# Fitting a helical minibinder to a winged helix domain

A tryptophan sits beside a glycine on one helix of the target, placing the largest side chain next to a residue that has none. The target is a winged helix-turn-helix domain-containing protein from Dysgonomonas, and its partner here is a 75-residue minibinder.

Target sequence: MVKRDINIRAKFIRGLLLTNKEMSLRQIVEITKHDDITVAVTIGWLLHDERIKAYKDQFGSIHLVFDSPISEIYY

Starting binder sequence: MSKKERIKEELEEELEEAIEIVKEAVKKGKLSKEDGLWLLMKLKAIAFNVDENDVEEALKKFREVYEELKKEISS

Predicted starting complex, target first:
Amino acid sequence: MVKRDINIRAKFIRGLLLTNKEMSLRQIVEITKHDDITVAVTIGWLLHDERIKAYKDQFGSIHLVFDSPISEIYY
Amino acid sequence: MSKKERIKEELEEELEEAIEIVKEAVKKGKLSKEDGLWLLMKLKAIAFNVDENDVEEALKKFREVYEELKKEISS
């Protein structure tokens, strides 16, 4: 059963996004060492979390953003 | 099993088909890898959220994205 494995991968990717706030799909693939389809499907699962958003930039590249208003402290 | 659980399983099976379609389309140059990954992310996000959303709306959204995939590979 792969459901437990997707949760472990999702937690790791979520942790990366919490730390970096924005990452490309390519960067996530490089860091996690999983194939890109597995990463994309895992991120699709993560999108149920309303704080995580996905967009395509002007070059067609996919980016994931962690939008946490509390974690950004302005000076 | 409940209606929601059965439909969720059916959508996950269709997602597995979509994964193979994307793999072949990218290999043949009919679909960019990034566009394929984007569509798979959207399909997974919809399939995962069936339990929290109107089942009919989820099915409609899933079908729309799946048809978009089919259009991308037909050109």

All structures and effects on binding are computed rather than measured. The binder makes most of its contacts through its second helix, with some support from the first. Each design applies one or two swaps to the parent sequence, meaning the best sequence so far.

## The second helix, from the target's W45 to D36

In the K44→A mutant, predicted target binding is enhanced. The lysine, on the binder's second helix, lies against the target's V41, G44 and W45, whereas alanine touches only V41. Elsewhere, binder E12 gains a salt bridge to target K3, and binder E34 loses a hydrogen bond to the backbone of target I62. A small, neutral side chain probably suits this close, nonpolar surface better than a long, charged one. A44 joins the parent sequence.

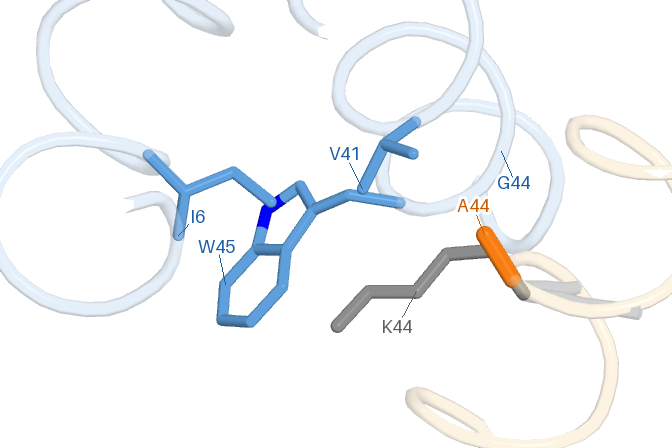
K44→A beside target V41, G44 and W45, with the old side chain in gray, the new one in orange and target residues in blue. These views use one predicted model apiece and draw its polar contacts as dashes; the text goes by what most predictions agree on, which may be fewer bonds.

Introducing K33→R into the binder keeps its computed affinity about the same. Arginine preserves the salt bridge to target D36, but gives up the lysine's packing there and approaches the like-charged target R26. The parent sequence keeps K33.

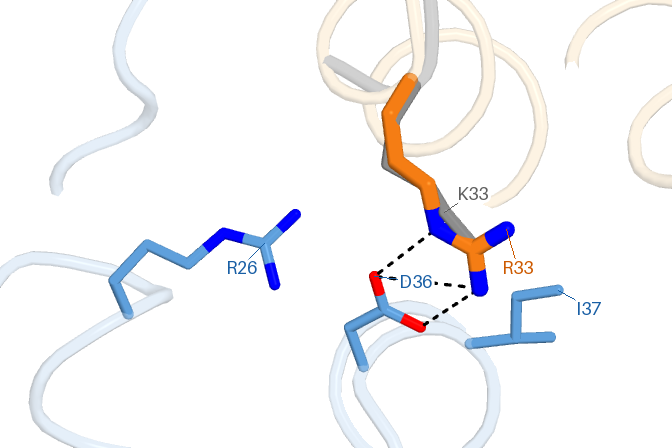
K33→R near target R26, D36 and I37.

The L37→Y + A45→S variant is expected to bind less avidly than the parent sequence. Tyrosine hydrogen-bonds to target D36 and reaches target L25, but loses the leucine's contact with target A40. Serine still meets target G44 but no longer L47, and binder K33 loses both its packing and its salt bridge with target D36. The new hydrogen bond apparently cannot repay these losses, though neither swap can be blamed alone.

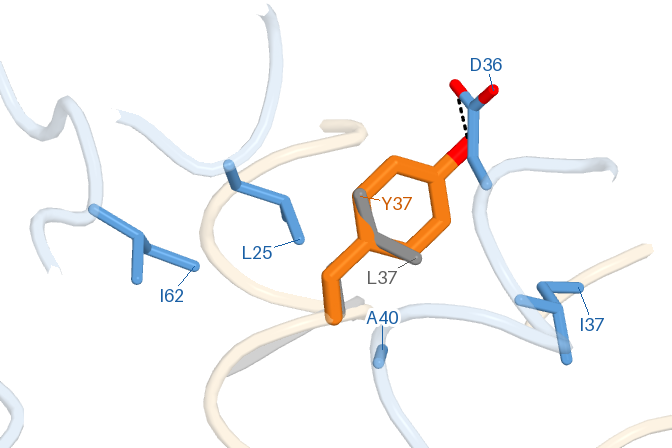
L37→Y among target L25, D36, I37 and A40.

The predicted effect of L40→S on binding is strongly unfavorable. Leucine rests on target I37, while the short, polar serine only grazes it and the neighboring A40 and V41. Binder I19, on the first helix, also parts from target I37. Uncovering this hydrophobic side chain is the likely cost.

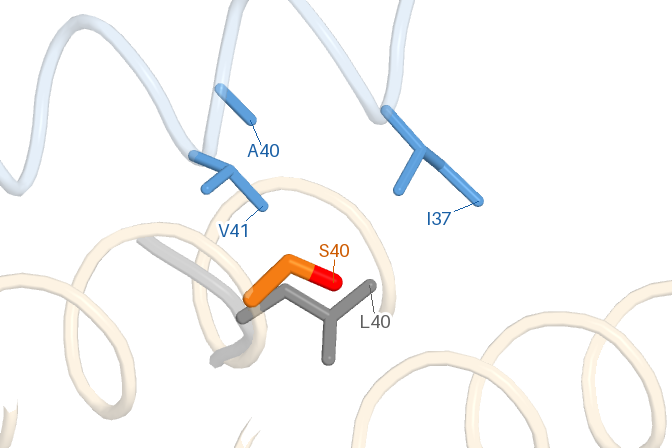
L40→S opposite target I37, A40 and V41.

With A44→V + F48→R, the binder is predicted to bind far less avidly. Valine adds contacts with target G44 and W45. Arginine hydrogen-bonds to the backbone of target W45 and reaches H48, but abandons the phenylalanine's contacts with target I6 and V41. Binder I19 and L40 both leave target I37, suggesting that changes at one end of the helix can unsettle packing farther along. The two swaps' shares cannot be separated.

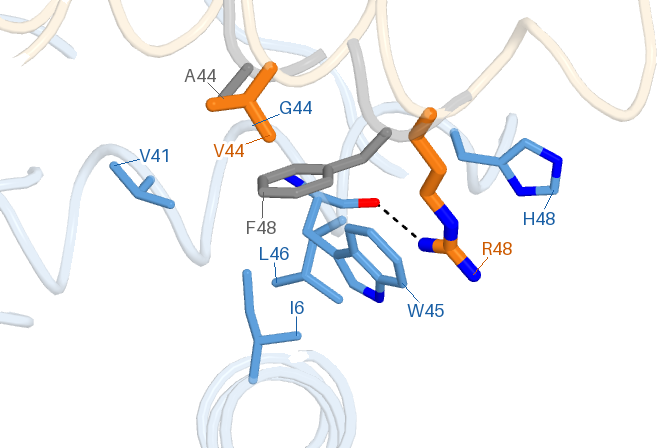
A44→V + F48→R near target I6, V41, G44, W45 and H48.

## The target's strands and the charged rim

For D35→N + M41→I, the computed verdict is improved binding. Asparagine replaces a salt bridge to target K56 with a hydrogen bond. Isoleucine keeps the methionine's contacts with target A40, I43 and I62, where helix meets strand, but does not reach L47 or A54. Binder L37 gains contact with target L25. A compact, less flexible side chain may settle well at position 41, although either swap could supply the benefit. Both enter the parent sequence.

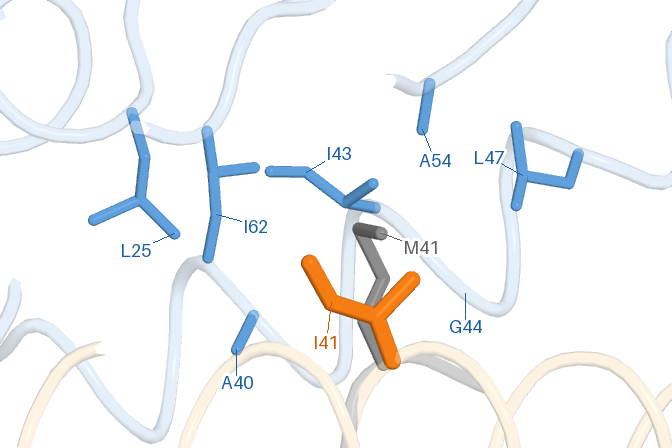
M41→I among target A40, I43, L47, A54 and I62.

In the E34→L + L37→F mutant, modelled binding is diminished. Leucine at 34 exchanges a salt bridge to target R26 for contact with target G60. Phenylalanine at 37 loses target A40, and binder K33 stops packing against target D36. The missing charge pair, the bulkier ring or both could be responsible.

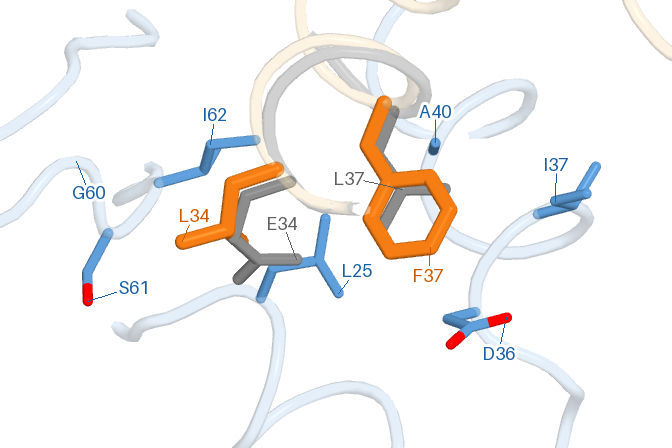
E34→L + L37→F near target L25, D36, A40 and G60.

Introducing W38→Y + N49→M sharply lowers the binder's predicted affinity. Tryptophan spans the target's strand residues A54, Y55, K56 and I62, and tyrosine misses Y55. Methionine, in the loop after the second helix, touches target H48 as asparagine does. The binder shifts position, its I19 and K23 leave target I37, and its E12 loses the salt bridge to target K3. The smaller ring may anchor the helix less securely, but an effect of the loop swap cannot be excluded.

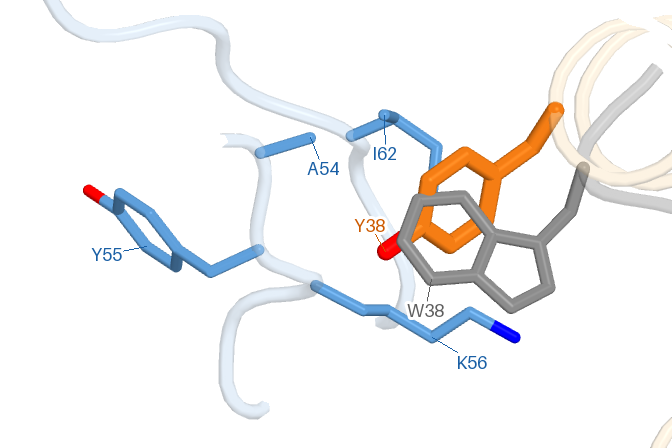
W38→Y against target A54, Y55, K56 and I62.

The E12→A + K33→H variant is expected to bind less avidly than the parent sequence. Alanine, on the first helix, makes no lasting contact where glutamate pairs with target K3. Histidine offers target D36 a hydrogen bond in place of a salt bridge. Losing two charge pairs plausibly explains the decline, without showing which matters more.

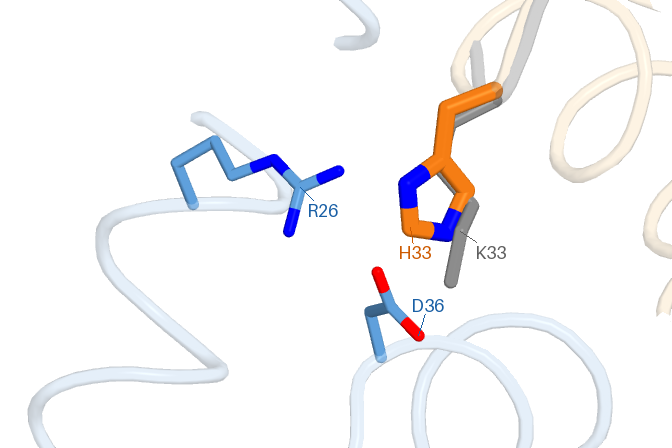
K33→H beside target R26 and D36.

## The surface around the target's G44 and W45

The computed effect of A44→I on binding is strongly unfavorable. Isoleucine keeps target V41 and adds G44, yet binder I19 and L40 lose target I37, and binder F48 loses target V41. The branched side chain seems to wedge the helices apart. This reading also fits lysine and valine at binder position 44: both touch more of the target than alanine, and both belong to designs that fare worse.

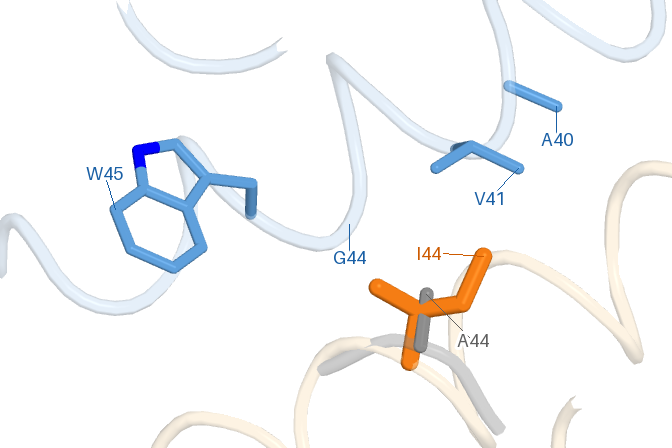
A44→I facing target A40, V41, G44 and W45.

With I41→K + F48→L, the binder is predicted to bind much as before. Lysine keeps target I43 and trades A40 and I62 for G44 and A54, presumably using its hydrocarbon stem. Of the phenylalanine's target partners, K3, I6, V41 and W45, leucine retains only W45. New hydrogen bonds from binder N49 to the backbone of target G44 and W45 may compensate. Neither swap is carried forward.

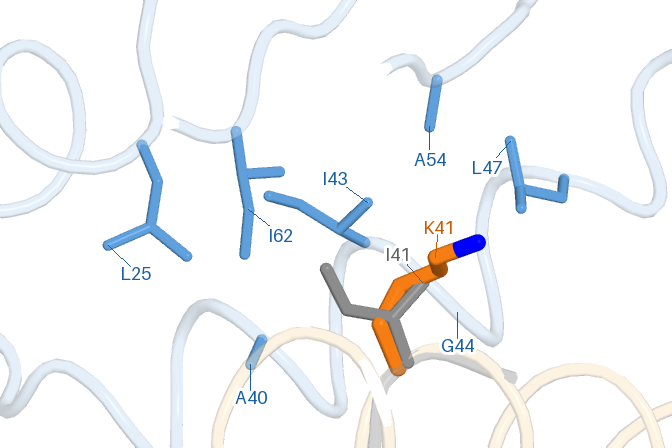
I41→K among target A40, I43, G44, A54 and I62.

In the E16→D + F48→Y mutant, modelled binding is roughly preserved. On the first helix, glutamate 16 only brushes target M1, while aspartate forms a salt bridge to target K3 as binder E12 loses its own. Tyrosine keeps all the phenylalanine's partners. One charge pair appears simply to replace another, and the parent sequence stands.

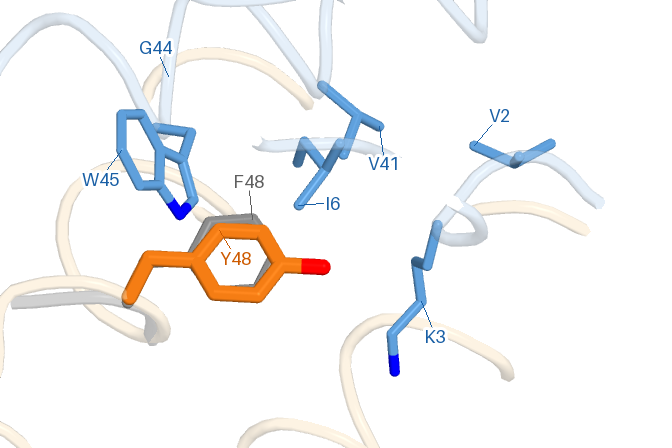
F48→Y near target K3, I6, V41 and W45.

## The hydrophobic center around the target's I37 and A40

Introducing L37→F alone lowers the predicted affinity. The ring keeps target L25, D36 and I37 but loses A40. Binder K33 no longer lies against target D36, and binder E34 loses its salt bridge to target R26. Phenylalanine is therefore costly even without a swap at 34, perhaps because its rigid bulk disturbs its neighbors.

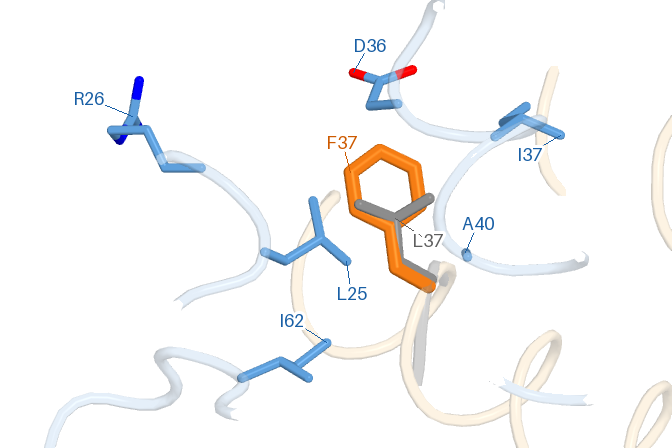
L37→F among target L25, R26, D36, I37 and A40.

The L40→K variant is expected to bind far less avidly than the parent sequence. No reliable arrangement of the complex emerges, so there are no new contacts to explain the result. Taken with serine at this position, it suggests that target I37 needs a nonpolar partner such as leucine.

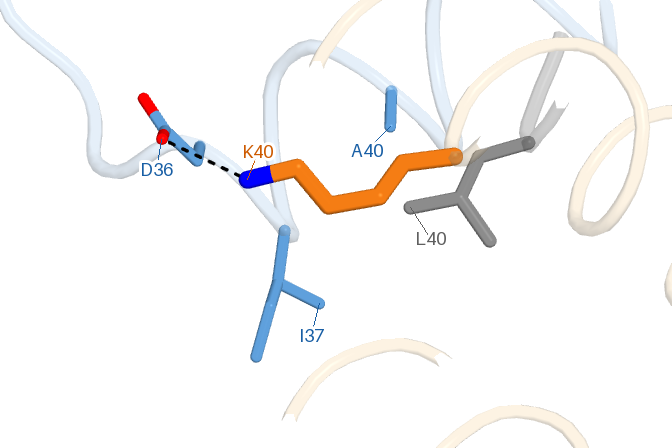
L40→K with target D36, I37 and A40.

The computed effect of I41→V on binding is essentially null. Valine, one carbon smaller, holds target A40 and I43 but falls short of I62. That last contact seems dispensable at this position, though nothing is gained by dropping it, and I41 stays.

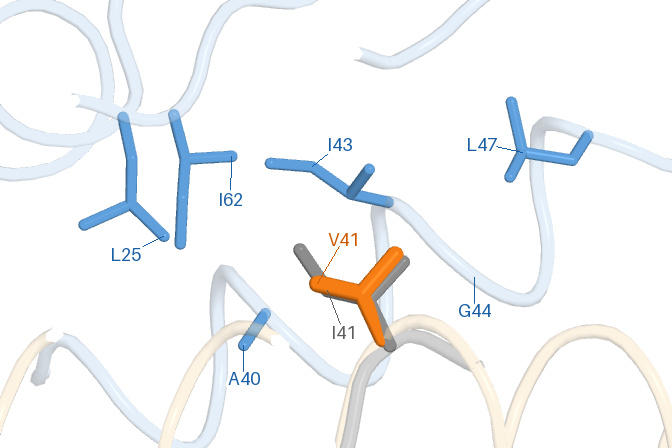
I41→V near target A40, I43 and I62.

With W38→F + I41→M, the binder is predicted to bind less avidly. Phenylalanine loses the tryptophan's contact with target A54, while methionine exchanges target I62 for L47. Both reduce contact with the target's strands, which may explain the decline, but their separate effects are unknown.

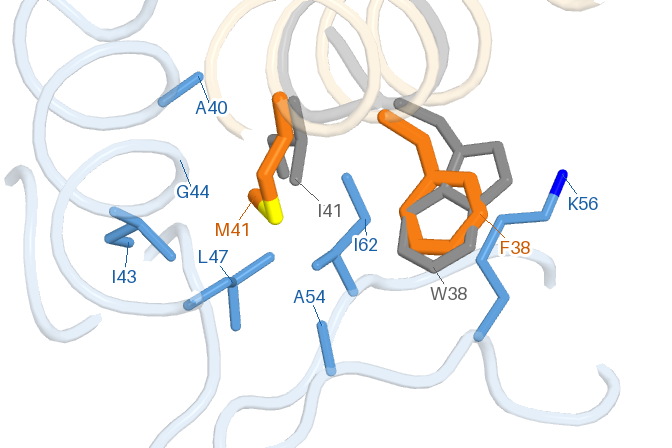
W38→F + I41→M near target I43, L47, A54, K56 and I62.

For L37→F + A45→G, the modelled verdict is weaker binding. Glycine scarcely meets target G44, where alanine touches both G44 and L47, and it also tends to destabilize helices. Phenylalanine keeps all the leucine's partners this time, including target A40. However, binder K33 again loses its packing against target D36, as in every design with an aromatic ring at 37. Either swap may contribute.

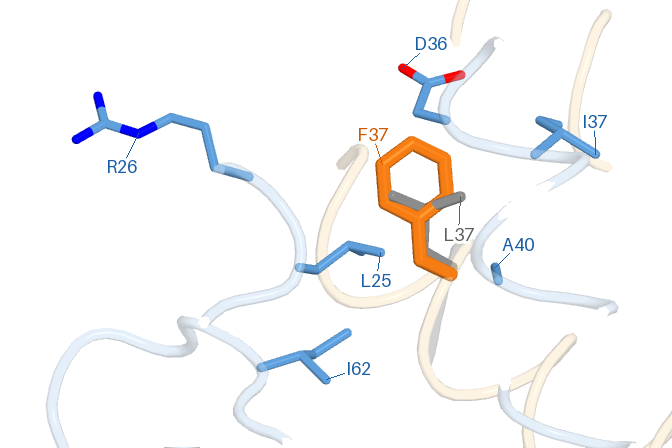
L37→F beside target L25, D36, I37 and A40.

## The interface as a whole

The best design carries K44→A + D35→N + M41→I. Its predicted binding is far better than that of the starting binder, and its interface is modelled with confidence.

Final binder sequence: MSKKERIKEELEEELEEAIEIVKEAVKKGKLSKENGLWLLIKLAAIAFNVDENDVEEALKKFREVYEELKKEISS

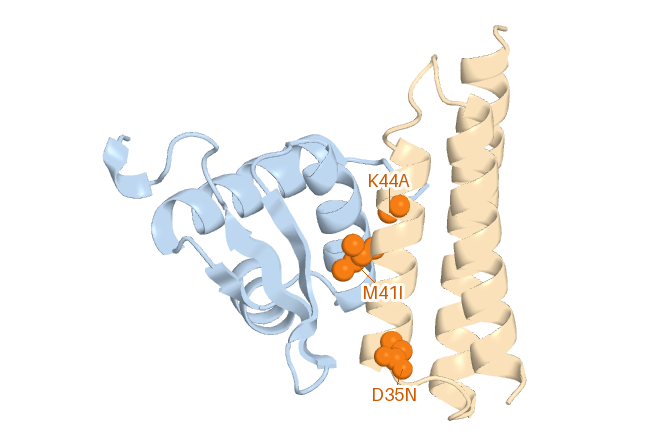
The final complex, with the target in pale blue, the binder in pale orange and the side chains changed by K44→A + D35→N + M41→I as orange spheres.

The predictions favor a closely seated helix with a hydrophobic center. Binder L37 fits among target L25, D36, I37 and A40, while binder L40, supported by I19 and K23, covers target I37. A small alanine suits binder position 44, opposite target V41. Binder W38 spans the target's strands and binder A45 meets target G44 and L47, although the case for each rests on paired swaps.

Other binder positions appear more tolerant. Isoleucine or valine serves at 41, and tyrosine or leucine at 48 is tolerated in the combinations tried. At the rim, the favored design pairs binder E12, K33 and E34 with the oppositely charged target K3, D36 and R26, and binder N35 hydrogen-bonds to target K56. The predictions argue against aromatic rings at binder position 37, polar or charged side chains at 40, and added bulk at 44, even when that bulk creates new contacts.